# Fitting a helical minibinder to adenylate kinase

A surface that mixes oily patches with charged side chains poses an awkward chemical problem. A binder has to cover the hydrocarbon without stranding a charge away from water, and one fold has to do both jobs. This site combines leucine, isoleucine and valine with arginines, acidic residues and exposed loop backbone.

The target is an adenylate kinase from the FCB group of bacteria, and the binder is a three-helix protein of 79 residues. All the structures and binding effects described here come from computation, and none has been measured.

Target sequence: MRVTFFGPPGSGKGTQAERISEYYGLEHLSTGVLLREEIRSGSELGEIIRDTVESGRLVGDDIVNREVFGRIADVEDFLLDGYPRNIAQASDLDGYLDDLGRPLSGAVFIQVPDEEVIRRLTGRLVCACADGTRHSSGFEEGDICPECGNAFVRRIDDNREVVDNRLRQYHSLTAGLEDYYRGRLLSVDGMGSVEEVFRKLREALRPWA

Starting binder: NPLIDQARELIELLQELFAKNDGSFDEYMELVSPLLDEVERIAKSGSPEDREKIAELYEMLNAFYAAIFKKKKEREAAQ

Co-folded model of the target and the binder:
Amino acid sequence: MRVTFFGPPGSGKGTQAERISEYYGLEHLSTGVLLREEIRSGSELGEIIRDTVESGRLVGDDIVNREVFGRIADVEDFLLDGYPRNIAQASDLDGYLDDLGRPLSGAVFIQVPDEEVIRRLTGRLVCACADGTRHSSGFEEGDICPECGNAFVRRIDDNREVVDNRLRQYHSLTAGLEDYYRGRLLSVDGMGSVEEVFRKLREALRPWA
Amino acid sequence: NPLIDQARELIELLQELFAKNDGSFDEYMELVSPLLDEVERIAKSGSPEDREKIAELYEMLNAFYAAIFKKKKEREAAQ
Repeated sequence: MRVTFFGPPGSGKGTQAERISEYYGLEHLSTGVLLREEIRSGSELGEIIRDTVESGRLVGDDIVNREVFGRIADVEDFLLDGYPRNIAQASDLDGYLDDLGRPLSGAVFIQVPDEEVIRRLTGRLVCACADGTRHSSGFEEGDICPECGNAFVRRIDDNREVVDNRLRQYHSLTAGLEDYYRGRLLSVDGMGSVEEVFRKLREALRPWA
Repeated sequence: NPLIDQARELIELLQELFAKNDGSFDEYMELVSPLLDEVERIAKSGSPEDREKIAELYEMLNAFYAAIFKKKKEREAAQ
């Protein structure tokens, strides 16, 4: 199984990608993991990032492009999280996988209404001991987490102005990708608990297993 | 935990590059969210010994984003 995951910020995409990858035995390839691996493997990362920024290209996309194709050449079963981010990347990915004889099974789009994204993110708190459950109900930023004794933190990218911008960026970046993947697209309702969404995703992916 | 040291090194590199070349605020801000997500993933596998270091990573990323956003708003106000 070779899949790409899409979803707005706060859709639970990362949590679901990790759980689905564990369930189906997929390698989970995310932007954060790929960036960290590039640092570990390359002594010239600083120059690559600098050249990308100076040329006006997206830093994350250039780094991810270099690492994605190297990694997927070595792995038959994977989940891409945060790539592709436009039609050109989607076309390049399909061409590369077709040449390997291991085509992409398809794309998964986790659907969450913007109002629910805003509610989830602006109400979210994290702590240093996070075990996958968030304790935002009944707590405020700076309150002490009863599990670890560290203060709850609000992510700066969860404030309303930033969330509105992240949603615009998400919708702009995924424009046309749904049409591109028509015939290989799974649209999954992202409403409900983490467990409910996981079950929906697991069932939707079964034909590609 | 080597993942904590690796994440710190990446964040410090991005801060250094932004300080030298601030031409693309949106591109630096777009990297912060995936890194915050990665810190959360590291926290899920971390030990009690890692908690202060993980909290520092959150603070570093929040501060980095705030610095980029502030500079972006200052440039927009000057236009």

At the outset, the binder's first helix lies against the target's L35, I39 and I49. Its second offers acidic side chains to the target's R36, R85 and R155, and its third reaches the target's V126, A128 and I156. Each candidate makes one or more edits to the binder and is compared with the working design, the best one so far.

## 1. R51H

R51H, in the third helix, is predicted to be tolerated, with no clear gain. The arginine rests against the target's A128 and C148. Histidine keeps those contacts and adds neighboring C129, while the binder's A55 meets the target's N150. This patch seems not to need a long, positively charged side chain. The starting binder remains the working design.

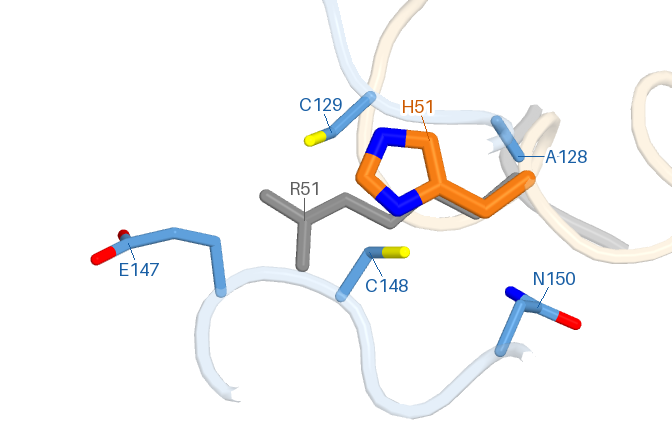
R51H beside the target's A128, C129 and C148, with the old side chain gray, the new one orange and target residues blue. These views use one predicted model apiece and draw its polar contacts as dashes; only those that persist from model to model count as bonds in the text.

## 2. D26N + L36F + F69L

With D26N + L36F + F69L, predicted binding is stronger. In the second helix, position 26 makes no lasting contact in either form, while F36 extends leucine's contact with the target's R155 to include D157. Near the end of the third helix, position 69 trades a glancing touch on the target's E161 for one on I156.

A broad aromatic ring could cover the R155 loop more fully, but the edits arrive together, and the binder's Q6 also gains a hydrogen bond to the target's R36. The gain comes despite a lost salt bridge between binder E30 and target R85. All three edits enter the working design.

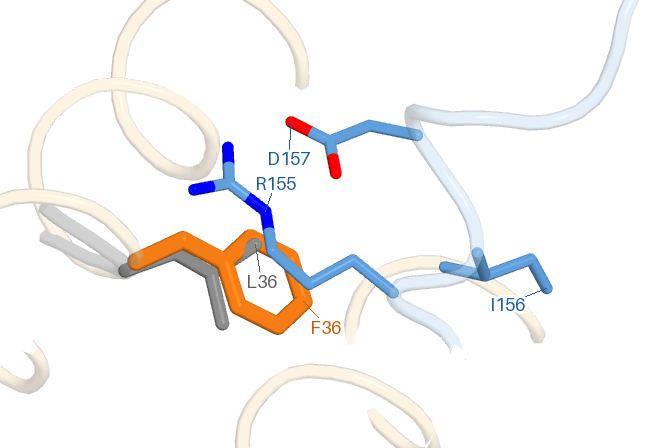
L36F next to the target's R155, I156 and D157.

## 3. L69E

L69E is predicted to diminish binding. Leucine only brushes the target's I156, and glutamate finds no stable partner. The binder's Y65, one helical turn away, also loses contact with the target's D157. A negative charge may be unwelcome near this partly oily, partly acidic surface, though the contact at stake is slight. L69 stays.

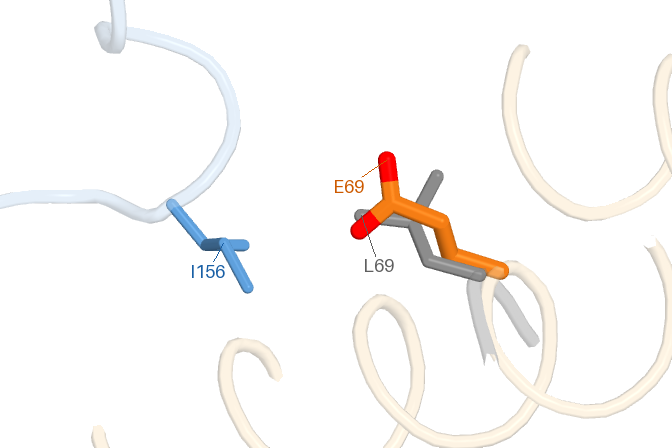
L69E and the target's I156.

## 4. L17I + A43F + L69V

Predicted affinity falls sharply with L17I + A43F + L69V, which edits each helix once. The original side chains make only marginal contacts: L17 with the target's E54, A43 with its A128 to A130 loop, and L69 with its I156.

The candidate has no reliable modelled binding position, so its contacts cannot be read. Phenylalanine may crowd the loop, and isoleucine and valine, which branch near the backbone, suit helices less well than leucine. Neither possibility is tested separately, and none of the edits is kept.

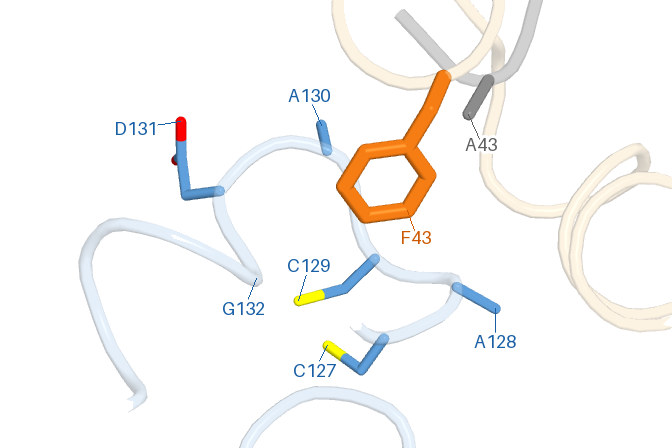
A43F beside the target loop running from C127 to G132.

## 5. F36L + I54V

F36L + I54V is predicted to be severely damaging. In the working design, F36 covers the target's R155 and D157, and I54 in the third helix sits against the target's A128. Both replacements are smaller, and the complex no longer takes a convincing shape.

Trimming both side chains may leave too little surface against these loops. The starting binder does dock with leucine at 36, however, so the result cannot be pinned on the missing ring. F36 and I54 remain.

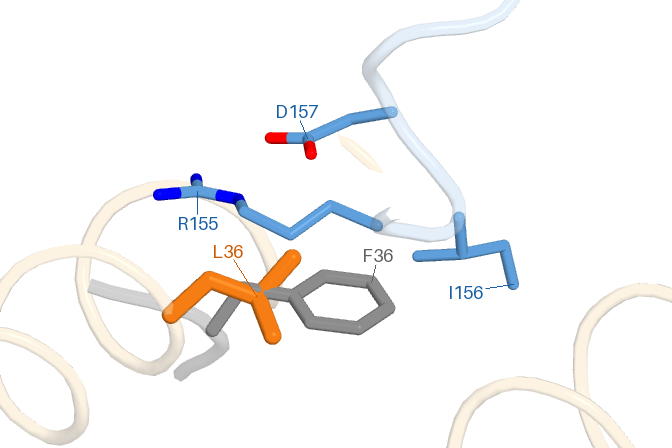
F36L near the target's R155, I156 and D157.

## 6. L17S

L17S, in the first helix, is predicted to boost binding. Leucine by now only grazes the target's E54, whereas serine forms a hydrogen bond to the target's T52. The binder also shifts: its L3 meets the target's R40, and its Q6 leaves the target's R36 to hydrogen bond with the backbone of I39.

A small hydroxyl-bearing side chain plausibly lets the helix settle differently while supplying a polar partner for the threonine. S17 joins the working design.

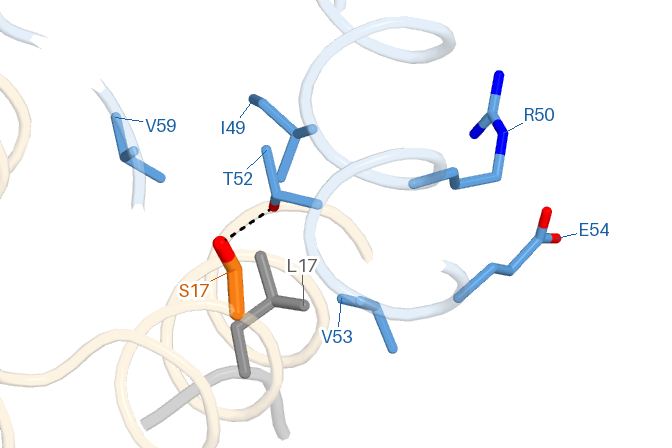
L17S among the target's I49, T52, V53 and E54.

## 7. E30M

Predicted binding is weaker with E30M, in the second helix. In the current working design, E30 again forms a salt bridge with the target's R85. Methionine lies against that arginine but cannot balance its charge. The binder's L3 and Q6 also lose their new contacts with the target's R40 and I39. The lost charge pairing is a likely cause, perhaps along with that rearrangement, and E30 is retained.

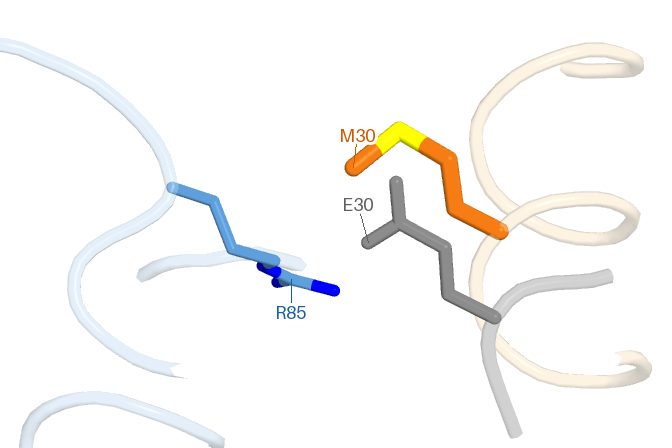
E30M facing the target's R85.

## 8. N21R + L31M + I42V

The candidate carrying N21R + L31M + I42V is expected to be a weaker binder. N21, in the loop after the first helix, hydrogen bonds to the backbone of the target's T52, R57 and L58. Arginine gives up those bonds and rests on the target's V53 instead.

In the second helix, M31 and V42 lose their predecessors' faint contacts with the target's T31, L35 and I39, and the binder shifts. Arginine may be too long for the loop site, but any of the edits could contribute. The working design is unchanged.

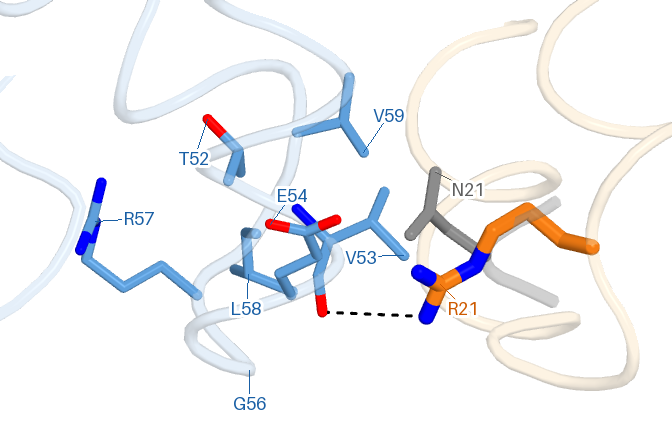
N21R alongside the target's T52, V53, R57 and L58.

## 9. Q6R + N21H

Predicted affinity rises with Q6R + N21H. In the first helix, R6 keeps glutamine's contact with the target's I39 and its hydrogen bond to the backbone of R40. It loses the bond to the I39 backbone but now also lies against R40, perhaps helped by its longer chain.

H21 stays against the target's L58 without asparagine's backbone hydrogen bonds, so those bonds appear dispensable in this setting. The contacts do not readily explain the gain or show which edit supplies it. Both are carried forward.

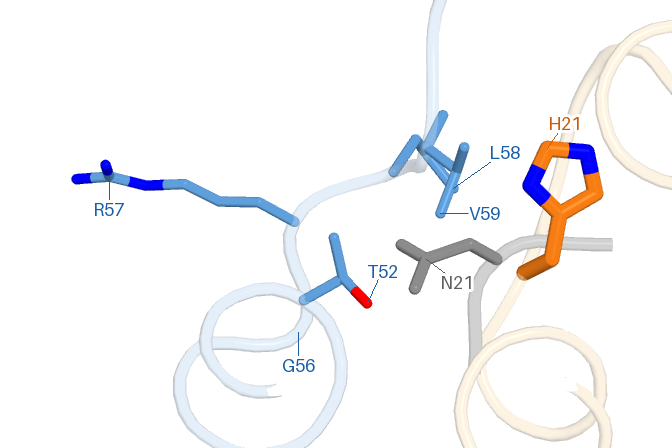
N21H near the target's T52, R57 and L58.

## 10. P34D

P34D leaves predicted binding about the same. The proline, in the second helix, sits against the target's T31 and L35, which aspartate only skims. Meanwhile the binder's L31 settles against the target's L35, and its Y58 hydrogen bonds to the backbone of the target's C127. These additions may offset the looser fit. With no clear advantage, P34 stays.

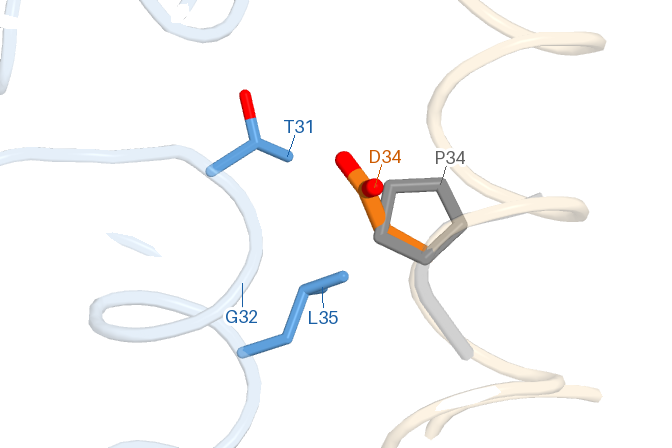
P34D beside the target's T31, G32 and L35.

## 11. L31D

L31D is predicted to diminish binding greatly. This second-helix leucine has only light contacts with the target's T31, L35 and V59, and aspartate likewise hovers near L35, V59 and G60. Further away, binder contacts disappear between R6 and target R40, L10 and target E38, and S17 and target T52.

A carboxylate in these oily surroundings probably gives up water without gaining a partner, and it may also disturb the binder's own helix packing. Light contact does not make a position free to change. The working design keeps L31.

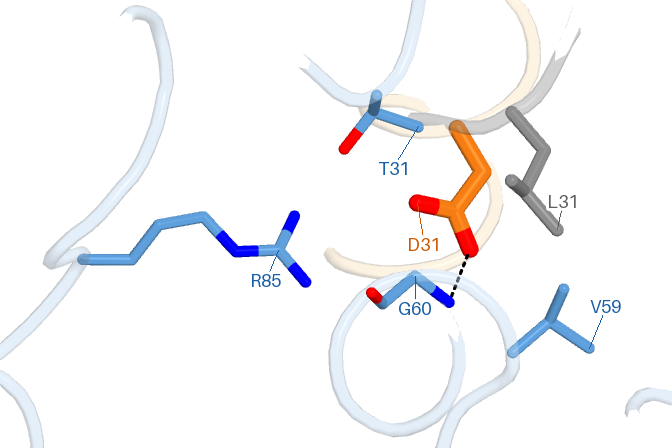
L31D among the target's T31, V59, G60 and R85.

## 12. E38Q + R41K + I42K

With E38Q + R41K + I42K, all in the second helix, predicted binding is far weaker. Before the edits, E38 forms a salt bridge with the target's R36. R41 pairs with the target's E18 while lying close to the like-charged R36, and I42 just reaches the target's I39.

No dependable complex emerges for the candidate. Removing an acid and adding a base could make this face repel the target's R36, though that is an inference from chemistry alone. All three edits are dropped.

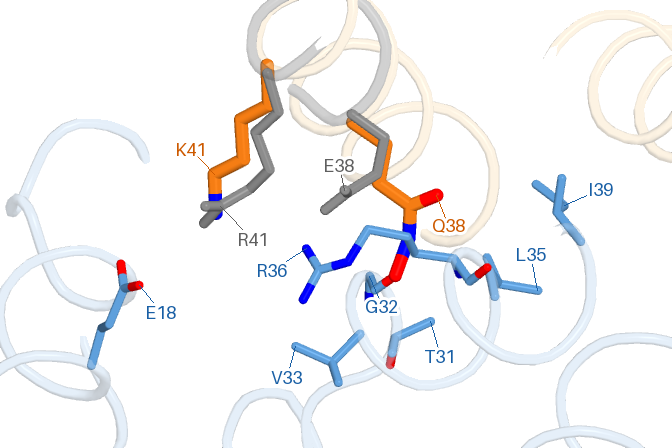
E38Q and R41K near the target's E18 and R36.

## 13. R41K

On its own, R41K is predicted to be tolerated. Lysine preserves the salt bridge to the target's E18 and remains near the positive R36, though it no longer rests against it. Either base seems to serve. This points to E38Q, I42K or the combination as the source of the previous candidate's predicted loss. R41 stays in the working design.

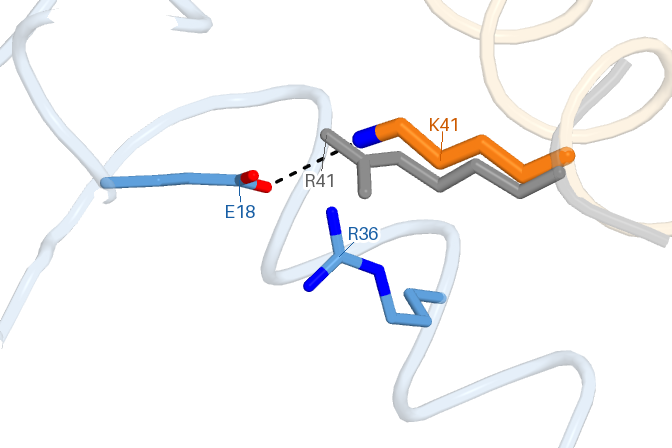
R41K with the target's E18 and R36.

## 14. S24L + R51H + F64L

Predicted affinity holds roughly steady with S24L + R51H + F64L. In the loop before the second helix, L24 reaches the target's L58 and V59, where serine has no regular contact. H51 keeps the contacts with the target's A128, C129 and C148 but loses the hydrogen bond that arginine now makes to the E147 backbone.

Position 64, in the third helix, stays clear of the target either way, and the binder's L35 loses touch with the target's L35. Gains and losses may cancel, and the edits are not adopted.

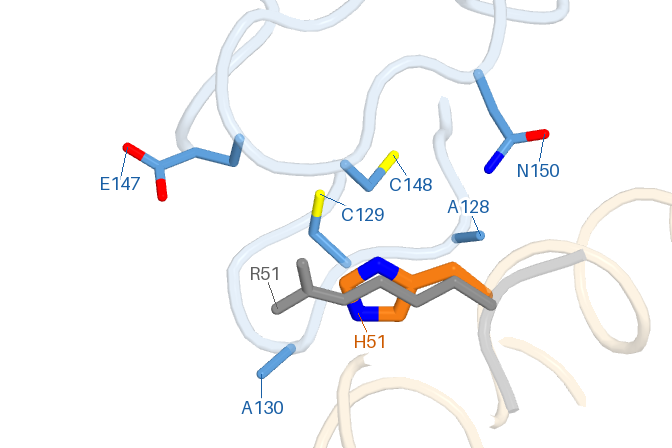
R51H beside the target's A128, C129, E147 and C148.

## 15. G23S

G23S makes no appreciable difference to predicted binding. The loop glycine has no consistent contact, and serine just grazes the target's L58. Nearby, the binder's H21 and S24 gain hydrogen bonds to the backbone of the target's T52 and V59, respectively. Such bonds may do little more than replace bonds to water. G23 is retained.

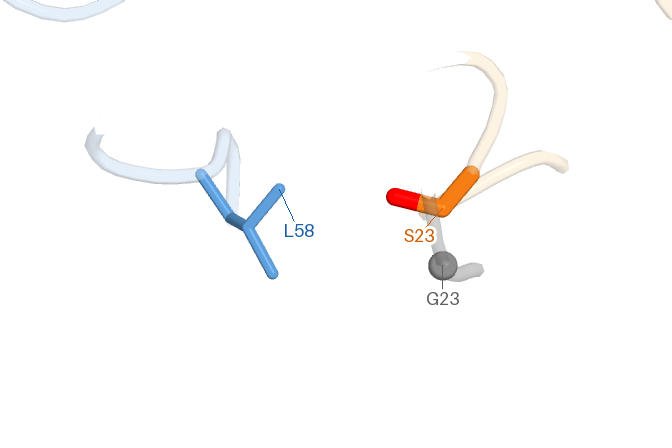
G23S next to the target's L58.

## 16. R51H

R51H, now alone on the updated working design, is again predicted to be tolerated. Histidine lies against the target's A128, C129 and C148 as arginine does, without the hydrogen bond to the E147 backbone. That bond appears to add little, and R51 remains.

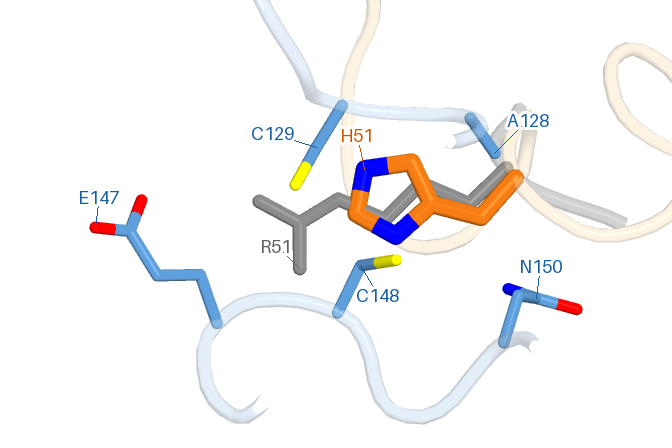
R51H with the target's A128, C129, E147 and C148.

## The resulting design

The best design overall is candidate 9, which carries Q6R + L17S + N21H + D26N + L36F + F69L. It has a confidently modelled interface and is expected to be a much stronger binder than the starting protein.

Final binder: NPLIDRARELIELLQESFAKHDGSFNEYMELVSPLFDEVERIAKSGSPEDREKIAELYEMLNAFYAAILKKKKEREAAQ

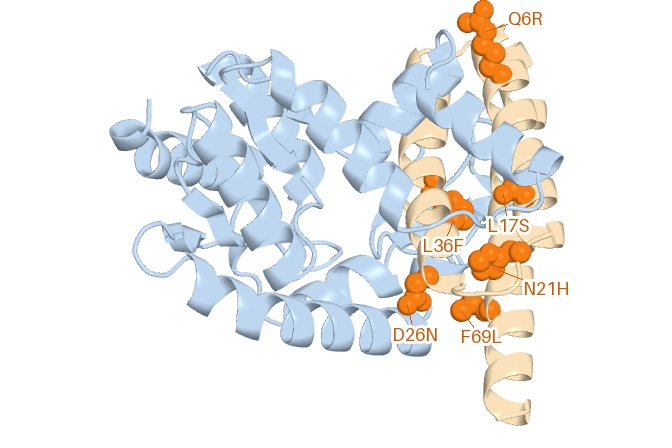
The final complex, with the target pale blue, the binder pale orange and the side chains that differ from the start as orange spheres.

## What this target wants

Along the first helix, the predictions favor hydrophobic binder residues at 3, 7, 10, 13 and 14, which cover the target's I39, I49 and their neighbors. Serine at 17, paired with the target's T52, is the one predicted gain traced to a single edit. R6 and H21 are favored together.

On the second helix, they favor charges that complement the target's. The binder's E30 faces R85, its D37 faces R155 and its E38 faces R36, with only the first tested by a lone edit. Arginine or lysine at 41 pairs with the target's E18. Position 31 prefers leucine to aspartate, and F36 against the target's R155 loop belongs to a favored set of edits.

On the third helix, the modelled interface uses I54 and Y58 against the target's V126 to A128 stretch, and N62 and Y65 around its I156. Position 51 accepts arginine or histidine.

The predictions argue against acids at binder positions 31 and 69, against replacing E30 with methionine, and against shrinking 36 and 54 together. They also disfavor the combinations that add bulk at 43, put arginine at 21, or make the face at 38 and 42 more positive, although the individual culprits there remain uncertain.